The binder covers a mixed surface on its target, a helix-turn-helix domain from Betaproteobacteria: helices that present aromatic, aliphatic and a few charged side chains, bordered by loops rich in arginine and histidine. It is a 92-residue minibinder that meets this surface with its fourth and fifth helices and the loop between them.

Target sequence: MKSRQADTQRRCSPAPADIRAGRERAGLNQIEAAGLLHVDMRLWQKWELGEREMHPAFWELFCIKTGAEK

Starting binder: SKNERMLKKVLREFEEKMKDDPDASKFAKEILKEGEKGIGKLLIKILEFLLERVEDPDKRRLIRIIINHFEEYPDDAEEQAFLVVIAIIKRL

In silico complex, binder last:
Amino acid sequence: MKSRQADTQRRCSPAPADIRAGRERAGLNQIEAAGLLHVDMRLWQKWELGEREMHPAFWELFCIKTGAEK
Amino acid sequence: SKNERMLKKVLREFEEKMKDDPDASKFAKEILKEGEKGIGKLLIKILEFLLERVEDPDKRRLIRIIINHFEEYPDDAEEQAFLVVIAIIKRL
Repeated sequence: MKSRQADTQRRCSPAPADIRAGRERAGLNQIEAAGLLHVDMRLWQKWELGEREMHPAFWELFCIKTGAEK
Repeated sequence: SKNERMLKKVLREFEEKMKDDPDASKFAKEILKEGEKGIGKLLIKILEFLLERVEDPDKRRLIRIIINHFEEYPDDAEEQAFLVVIAIIKRL
């Protein structure tokens, strides 16, 4: 479930499934996706497993780099 | 202090990227010296220094997005907040 911050529309972390779908849509494996953000692949894996929330600034960065560049 | 350790990591990456800029080392020392409680303010100052020197509009957009985050949430001192600033620096 997304954050209930709809009235502020700010700082919602993506759901783990959305993170995985975004990576797969970009055609990246987990090592490549983590490398794009200069983070450890283990952190990326935790994001997709829901063990750590992905900071929304990282999500924005990922979306721009994968959507704007290809 | 975890925040001090992470800030030093950010500044180490900053100084490596900005090694050809004559003002960068003094700026980094001043950031460490300020000792402000608002980590977000210090990260904004670092990002603004970069923004003054970056011309690529896509890179400028990324920097501004992160600045806006710390303007809205100046007390955000999550480990990932420092890591995203490092990621920006490495992409420049």

Each round makes one change to the binder and compares the variant with the baseline, the best design so far. All structures and shifts in binding are computed predictions, unconfirmed by measurement.

Q: Does changing Glu72 to Trp make a better binder?

A: No, it is predicted to make a far worse one. Glu72, in helix 4, only grazes target Arg11, yet the tryptophan variant cannot be placed reliably on the target. Losing a negative charge near arginine may matter, as may the added bulk.

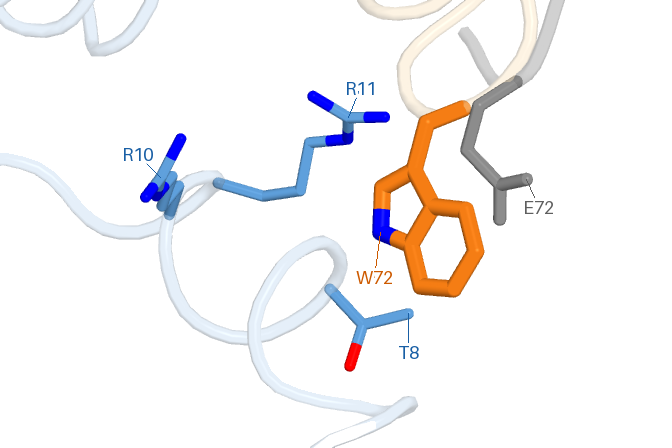
Glu72 to Trp, with the old side chain gray, the new one orange, and target Thr8, Arg10 and Arg11 blue. These views use one predicted model apiece and draw its polar contacts as dashes; the text follows the consensus of the predictions, so the two can differ.

Q: What effect does Val84 to Leu have on binding?

A: An unfavourable one: predicted binding suffers. Val84, in helix 5, rests against target Ala57 and Phe58, whereas leucine yields no dependable bound arrangement. Both are hydrophobic, so the longer, differently branched side chain probably fits less well.

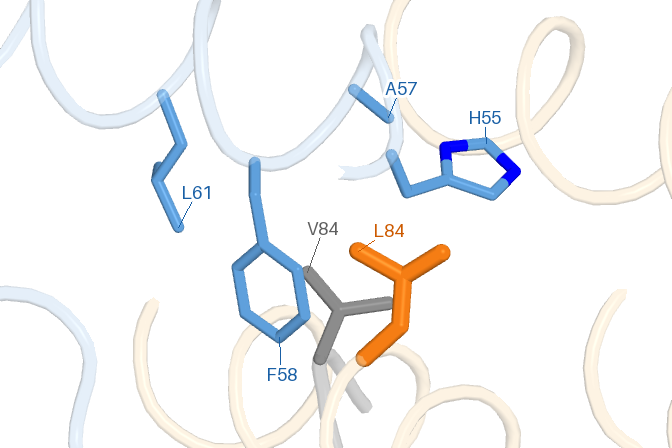
Val84 to Leu, with target His55, Ala57, Phe58 and Leu61.

Q: True or false: Val84 to Tyr would boost affinity for the target.

A: False; predicted affinity falls sharply. Valine's packing against target Ala57 and Phe58 gives way to an uncertain complex. A spot that disfavours leucine is unlikely to have room for a rigid ring tipped with a hydroxyl.

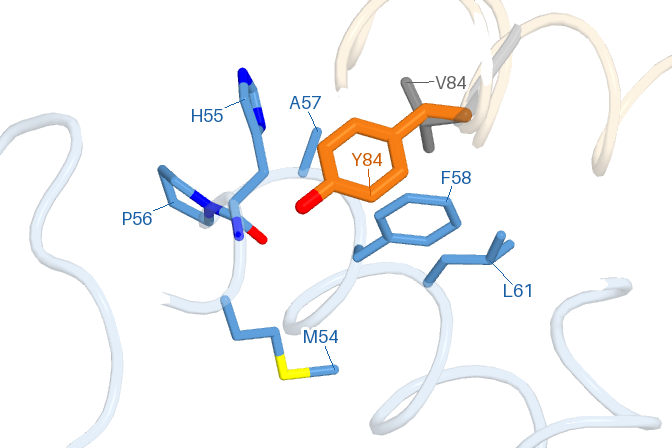
Val84 to Tyr, laid onto the baseline's pose, with target Ala57, Phe58 and their neighbours.

Q: Should Gln80 to Trp be avoided?

A: Yes, modelled binding drops steeply. Gln80, in helix 5, lies against target Trp47, His55 and Phe58 and hydrogen-bonds to the target backbone at Glu53 and His55. The variant has no clear way of docking, probably because a bulky indole cannot reproduce the amide's bonds.

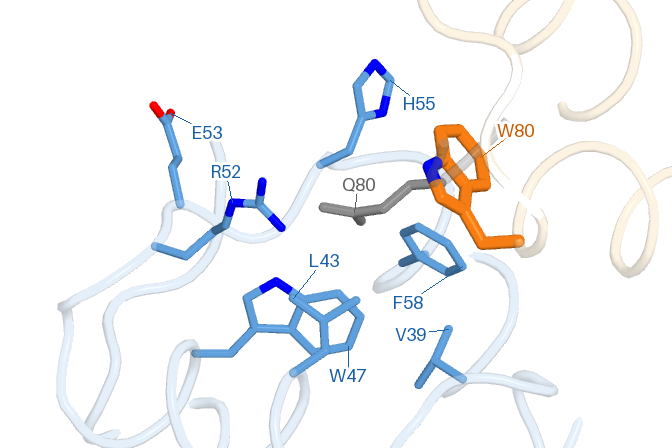
Gln80 to Trp, with target Trp47, Glu53, His55 and Phe58.

Q: Does Glu72 to Met weaken or strengthen the binder's grip?

A: It weakens the predicted grip. Glutamate's light touch on target Arg11 disappears, methionine finds no lasting partner, and binder Arg61 loses contact with target Ile64. Two uncharged replacements have now fared worse, which suggests that the acid helps through longer-range attraction.

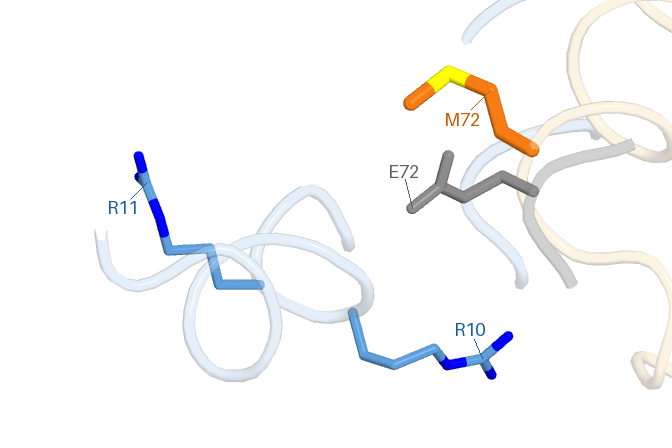
Glu72 to Met, with target Arg10 and Arg11.

Q: Where does the Gln80 to Glu variant land relative to the baseline?

A: Far below it in predicted binding, with no trustworthy placement on the target. Glutamate has nearly glutamine's shape, but it is charged and its side chain cannot donate a hydrogen bond. Together with the tryptophan result, this points to the amide's bonds to the backbone of target Glu53 and His55 as important.

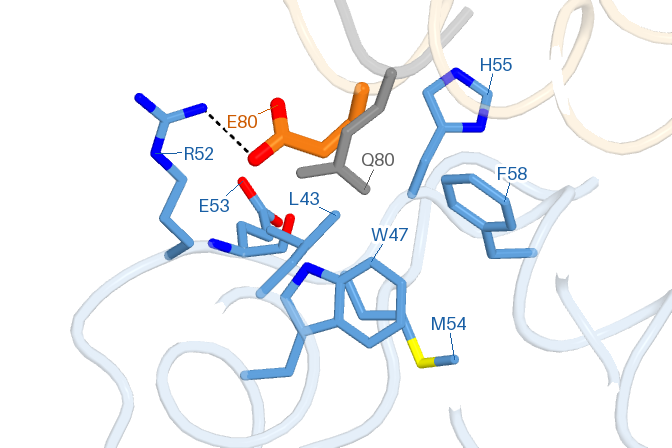
Gln80 to Glu, with target Trp47, Glu53, His55 and Phe58.

Q: Does Arg91 to Lys improve the binder?

A: No, predicted binding is about the same, and arginine stays. From helix 5, either side chain leans on target His38 and Lys65, and either puts a positive charge beside that lysine. The change preserves both the contacts and the likely repulsion.

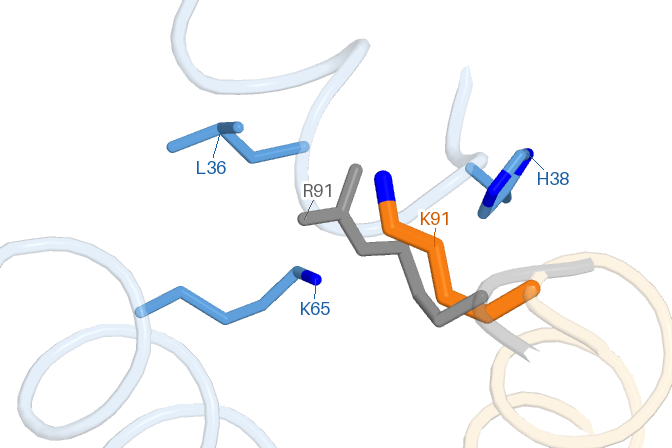
Arg91 to Lys, with target Leu36, His38 and Lys65.

Q: How would you characterise the effect of Val84 to Phe?

A: Strongly unfavourable: computed binding suffers badly. Valine sits against target Ala57 and Phe58, but phenylalanine leaves the docking unresolved. Since this ring fares poorly even without tyrosine's hydroxyl, size looks like the shared problem.

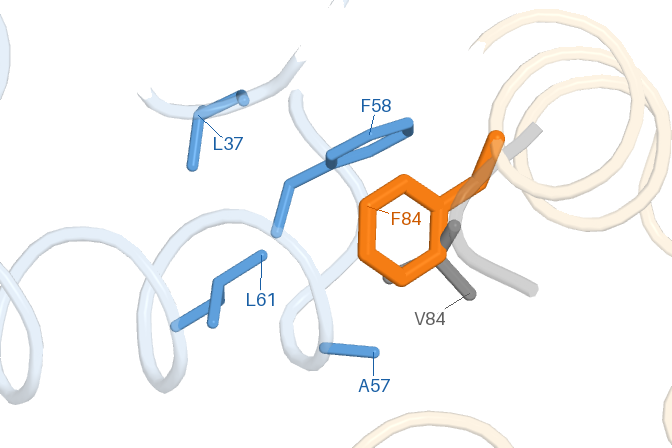
Val84 to Phe, with target Leu37, Ala57, Phe58 and Leu61.

Q: True or false: Ala77 to Asp would raise affinity.

A: True, predicted affinity rises greatly, and this variant becomes the baseline. Ala77, in the loop between helices 4 and 5, has no consistent partner, whereas aspartate forms a salt bridge with target Arg52. That arginine already pairs with binder Glu79, and a second acid plausibly anchors the loop.

The binder also shifts on the target. Its His69 trades packing against target His55 for Pro56 and Ala57, and its Phe70 meets His55, while its Arg61 and Ile88 leave target Ile64 and Leu61, respectively. Some of the gain may come from this repositioning.

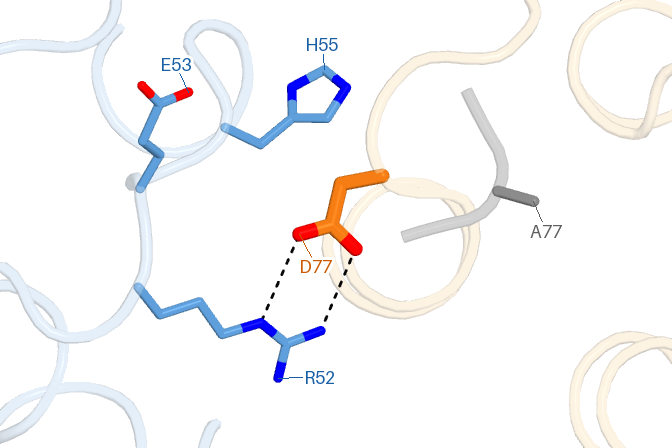
Ala77 to Asp, with the old binder laid onto the new pose beside target Arg52, Glu53 and His55.

Q: Is Leu83 to Phe a change to avoid?

A: Yes, predicted binding falls far below the new baseline's. Leucine and phenylalanine both reach from helix 5 to target Phe58, so the contacts do not explain the loss.

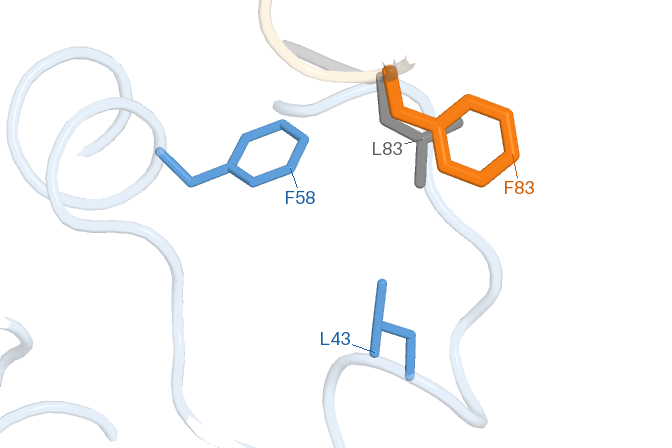
Leu83 to Phe, with target Leu43 and Phe58.

Q: With Asp77 in the binder, does Val84 to Phe weaken or strengthen its grip?

A: It greatly weakens the modelled grip. Valine still nestles against target Ala57 and Phe58, and phenylalanine again gives no convincing complex. The shifted pose apparently opens no room for a ring.

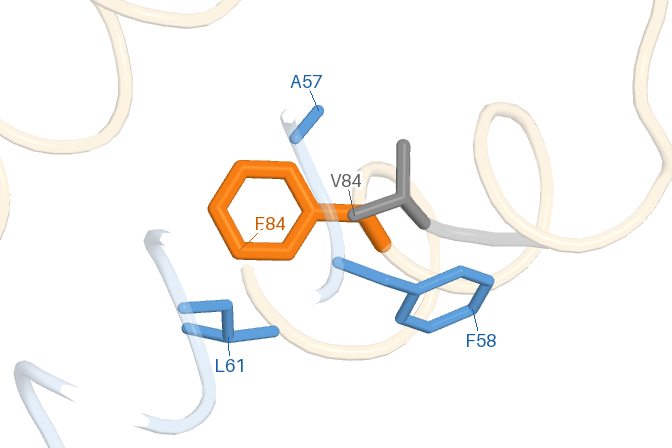
Val84 to Phe, laid onto the baseline's pose, with target Ala57, Phe58 and Leu61.

Q: Where does Lys90 to Ser land against the baseline?

A: Far below it in predicted binding. Lys90, in helix 5, lies against target His38, which serine scarcely reaches. Lysine's long carbon chain probably supplies packing that a short side chain cannot, though the lost charge could also count.

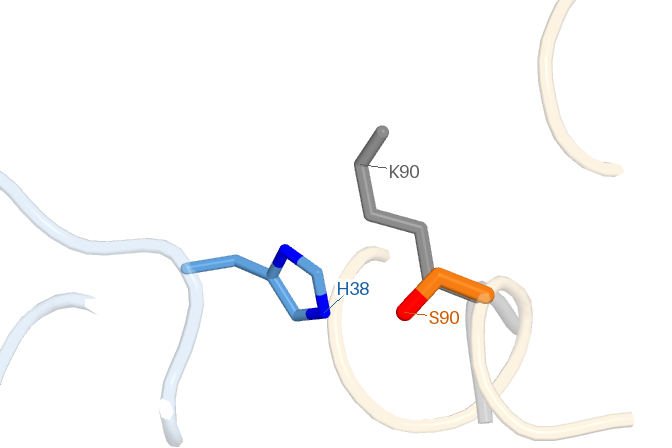
Lys90 to Ser, with target His38.

Q: Does Arg91 to Tyr make a better binder?

A: Yes, it is predicted to, and Tyr91 joins Asp77 in the baseline. In the shifted pose, arginine only skims target Leu61, Ile64 and Lys65, while tyrosine settles against all three. A neutral ring likely suits this largely hydrophobic patch, and it removes a positive charge near the target's lysine.

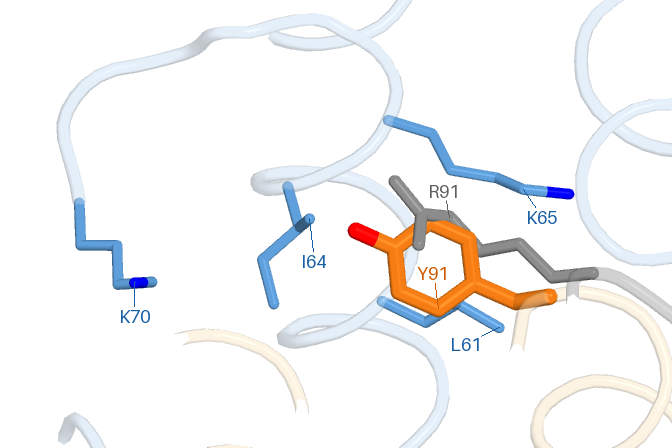
Arg91 to Tyr, with target Leu61, Ile64, Lys65 and Lys70.

Q: What is the effect of Ala87 to Leu?

A: Very unfavourable: predicted binding suffers heavily. Ala87, in helix 5, brushes target Leu37, His38, Phe58 and Leu61. Leucine presses against them all, and binder Ile88 gains contact with target Leu61. However, binder Tyr91 loses target Leu61 and Ile64, and binder Leu62 also loses Ile64. The larger side chain may act as a wedge, filling its own site at its neighbours' expense.

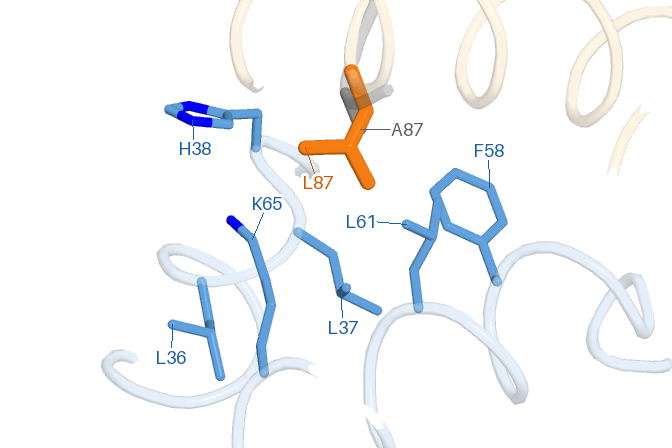
Ala87 to Leu, with target Leu37, His38, Phe58 and Leu61.

Q: True or false: Ile66 to Ala would boost affinity.

A: True, computed affinity goes up, and Ala66 is carried forward. Ile66, in helix 4, bears on target Ala57, while alanine only just reaches that residue and His55. Binder Leu62 exchanges target Ile64 for Ala57, and binder Ile65 gains target Pro56. Trimming the side chain may let the helix seat better, enough to outweigh binder Asp76 coming close to the like-charged target Glu53.

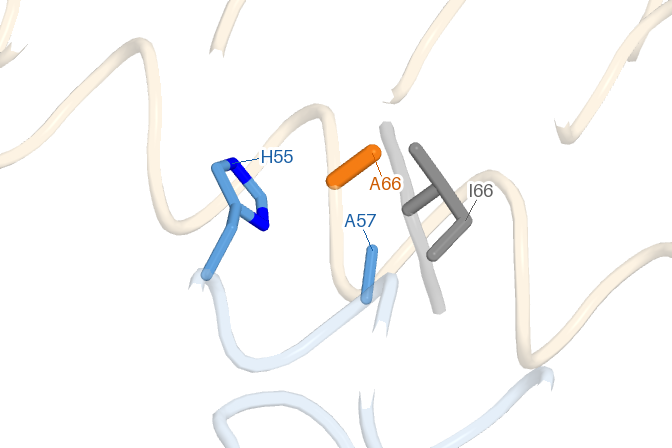
Ile66 to Ala, with target His55 and Ala57.

Q: Should His69 to Ser be avoided?

A: Not necessarily; it is predicted to be about neutral, and the baseline keeps histidine. His69, in helix 4, rests on target His55 and Pro56. Serine gives up the proline but stays against His55 and hydrogen-bonds to it, which may be an even trade.

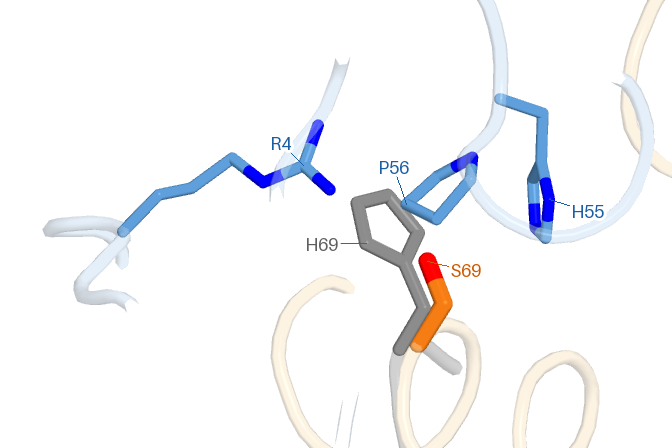
His69 to Ser, with target Arg4, His55 and Pro56.

Q: Does Ile65 to Val loosen or tighten the binder's hold?

A: Neither, the predicted hold is essentially unchanged, so isoleucine remains. Ile65, in helix 4, contacts target Arg11, Pro56, Ala57 and Glu60. The shorter valine keeps only Pro56 and Ala57, suggesting that these nonpolar contacts are the useful ones.

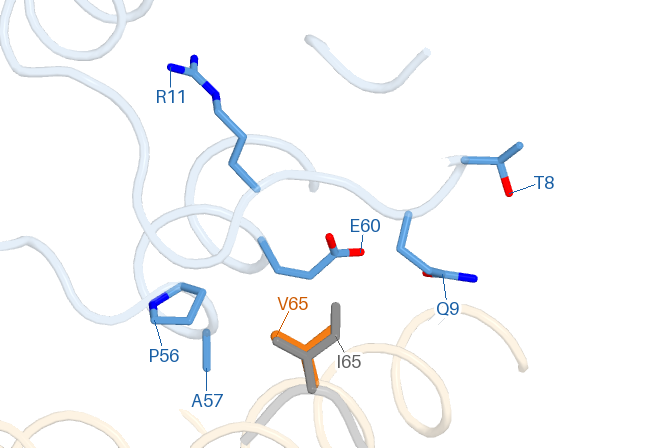
Ile65 to Val, with target Arg11, Pro56, Ala57 and Glu60.

Q: Where does the Asn68 to Arg variant stand relative to the baseline?

A: On par in predicted binding, and it is not adopted. Asn68, in helix 4, hydrogen-bonds to the backbone of target Gln9, whereas arginine makes no persistent contact. That bond seems to add little, perhaps because water can replace it.

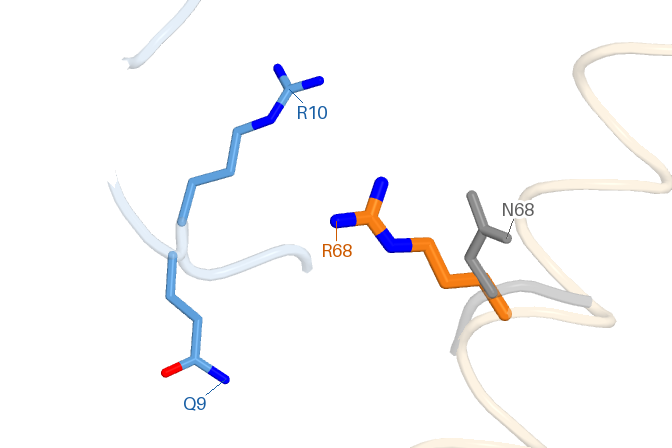
Asn68 to Arg, with target Gln9 and Arg10.

Q: Does Asp58 to Glu make this a better binder?

A: No, it is predicted to be much the same, and aspartate stays. Asp58, in helix 4, hardly reaches target Ile64, while the longer glutamate lies against it. A charged side chain probably gains little from meeting a hydrophobic one.

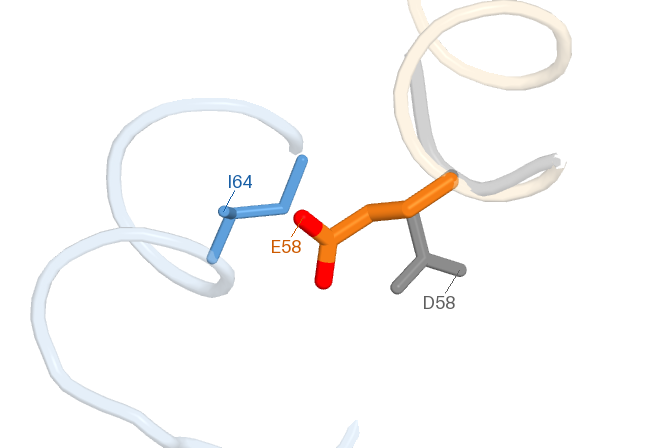
Asp58 to Glu, with target Ile64.

The best design of the series carries Ala77 to Asp, Arg91 to Tyr and Ile66 to Ala. It ranks far above the start in predicted binding, and its interface is modelled with confidence.

Final binder: SKNERMLKKVLREFEEKMKDDPDASKFAKEILKEGEKGIGKLLIKILEFLLERVEDPDKRRLIRIAINHFEEYPDDDEEQAFLVVIAIIKYL

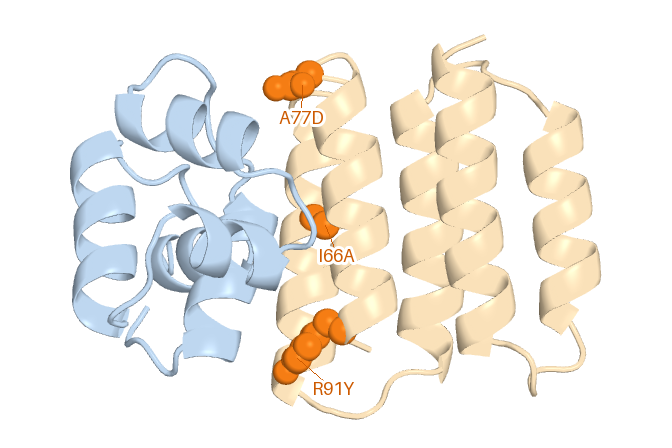
The final complex, with the target pale blue, the binder pale orange, and side chains that differ from the start as orange spheres.

Against this target, the predictions favour a close-fitting core on binder helix 5. Position 80 calls for glutamine, whose amide bonds to the backbone of target Glu53 and His55. Around target Phe58, the binder does best with leucine at 83, compact valine at 84 and small alanine at 87. Every larger side chain tried at these four positions lowers predicted binding, as does an acid at 80, so both are best avoided.

On either side of that core, the predictions favour matching the local chemistry. At one end, acids at binder positions 77 and 79 pair with target Arg52. At the other, a long lysine at 90 reaches target His38, and tyrosine at 91 suits target Leu61 and Ile64 better than arginine does.

On binder helix 4, the preference is for a small residue at 66, with Leu62 and Ile65 covering the surface around target Ala57, and for glutamate over a hydrophobic side chain at 72. Positions 58, 65, 68 and 69 each tolerate the one alternative tried. Extra contact alone is a poor guide here: modelled binding improves when position 66 shrinks and falls sharply when position 87 grows.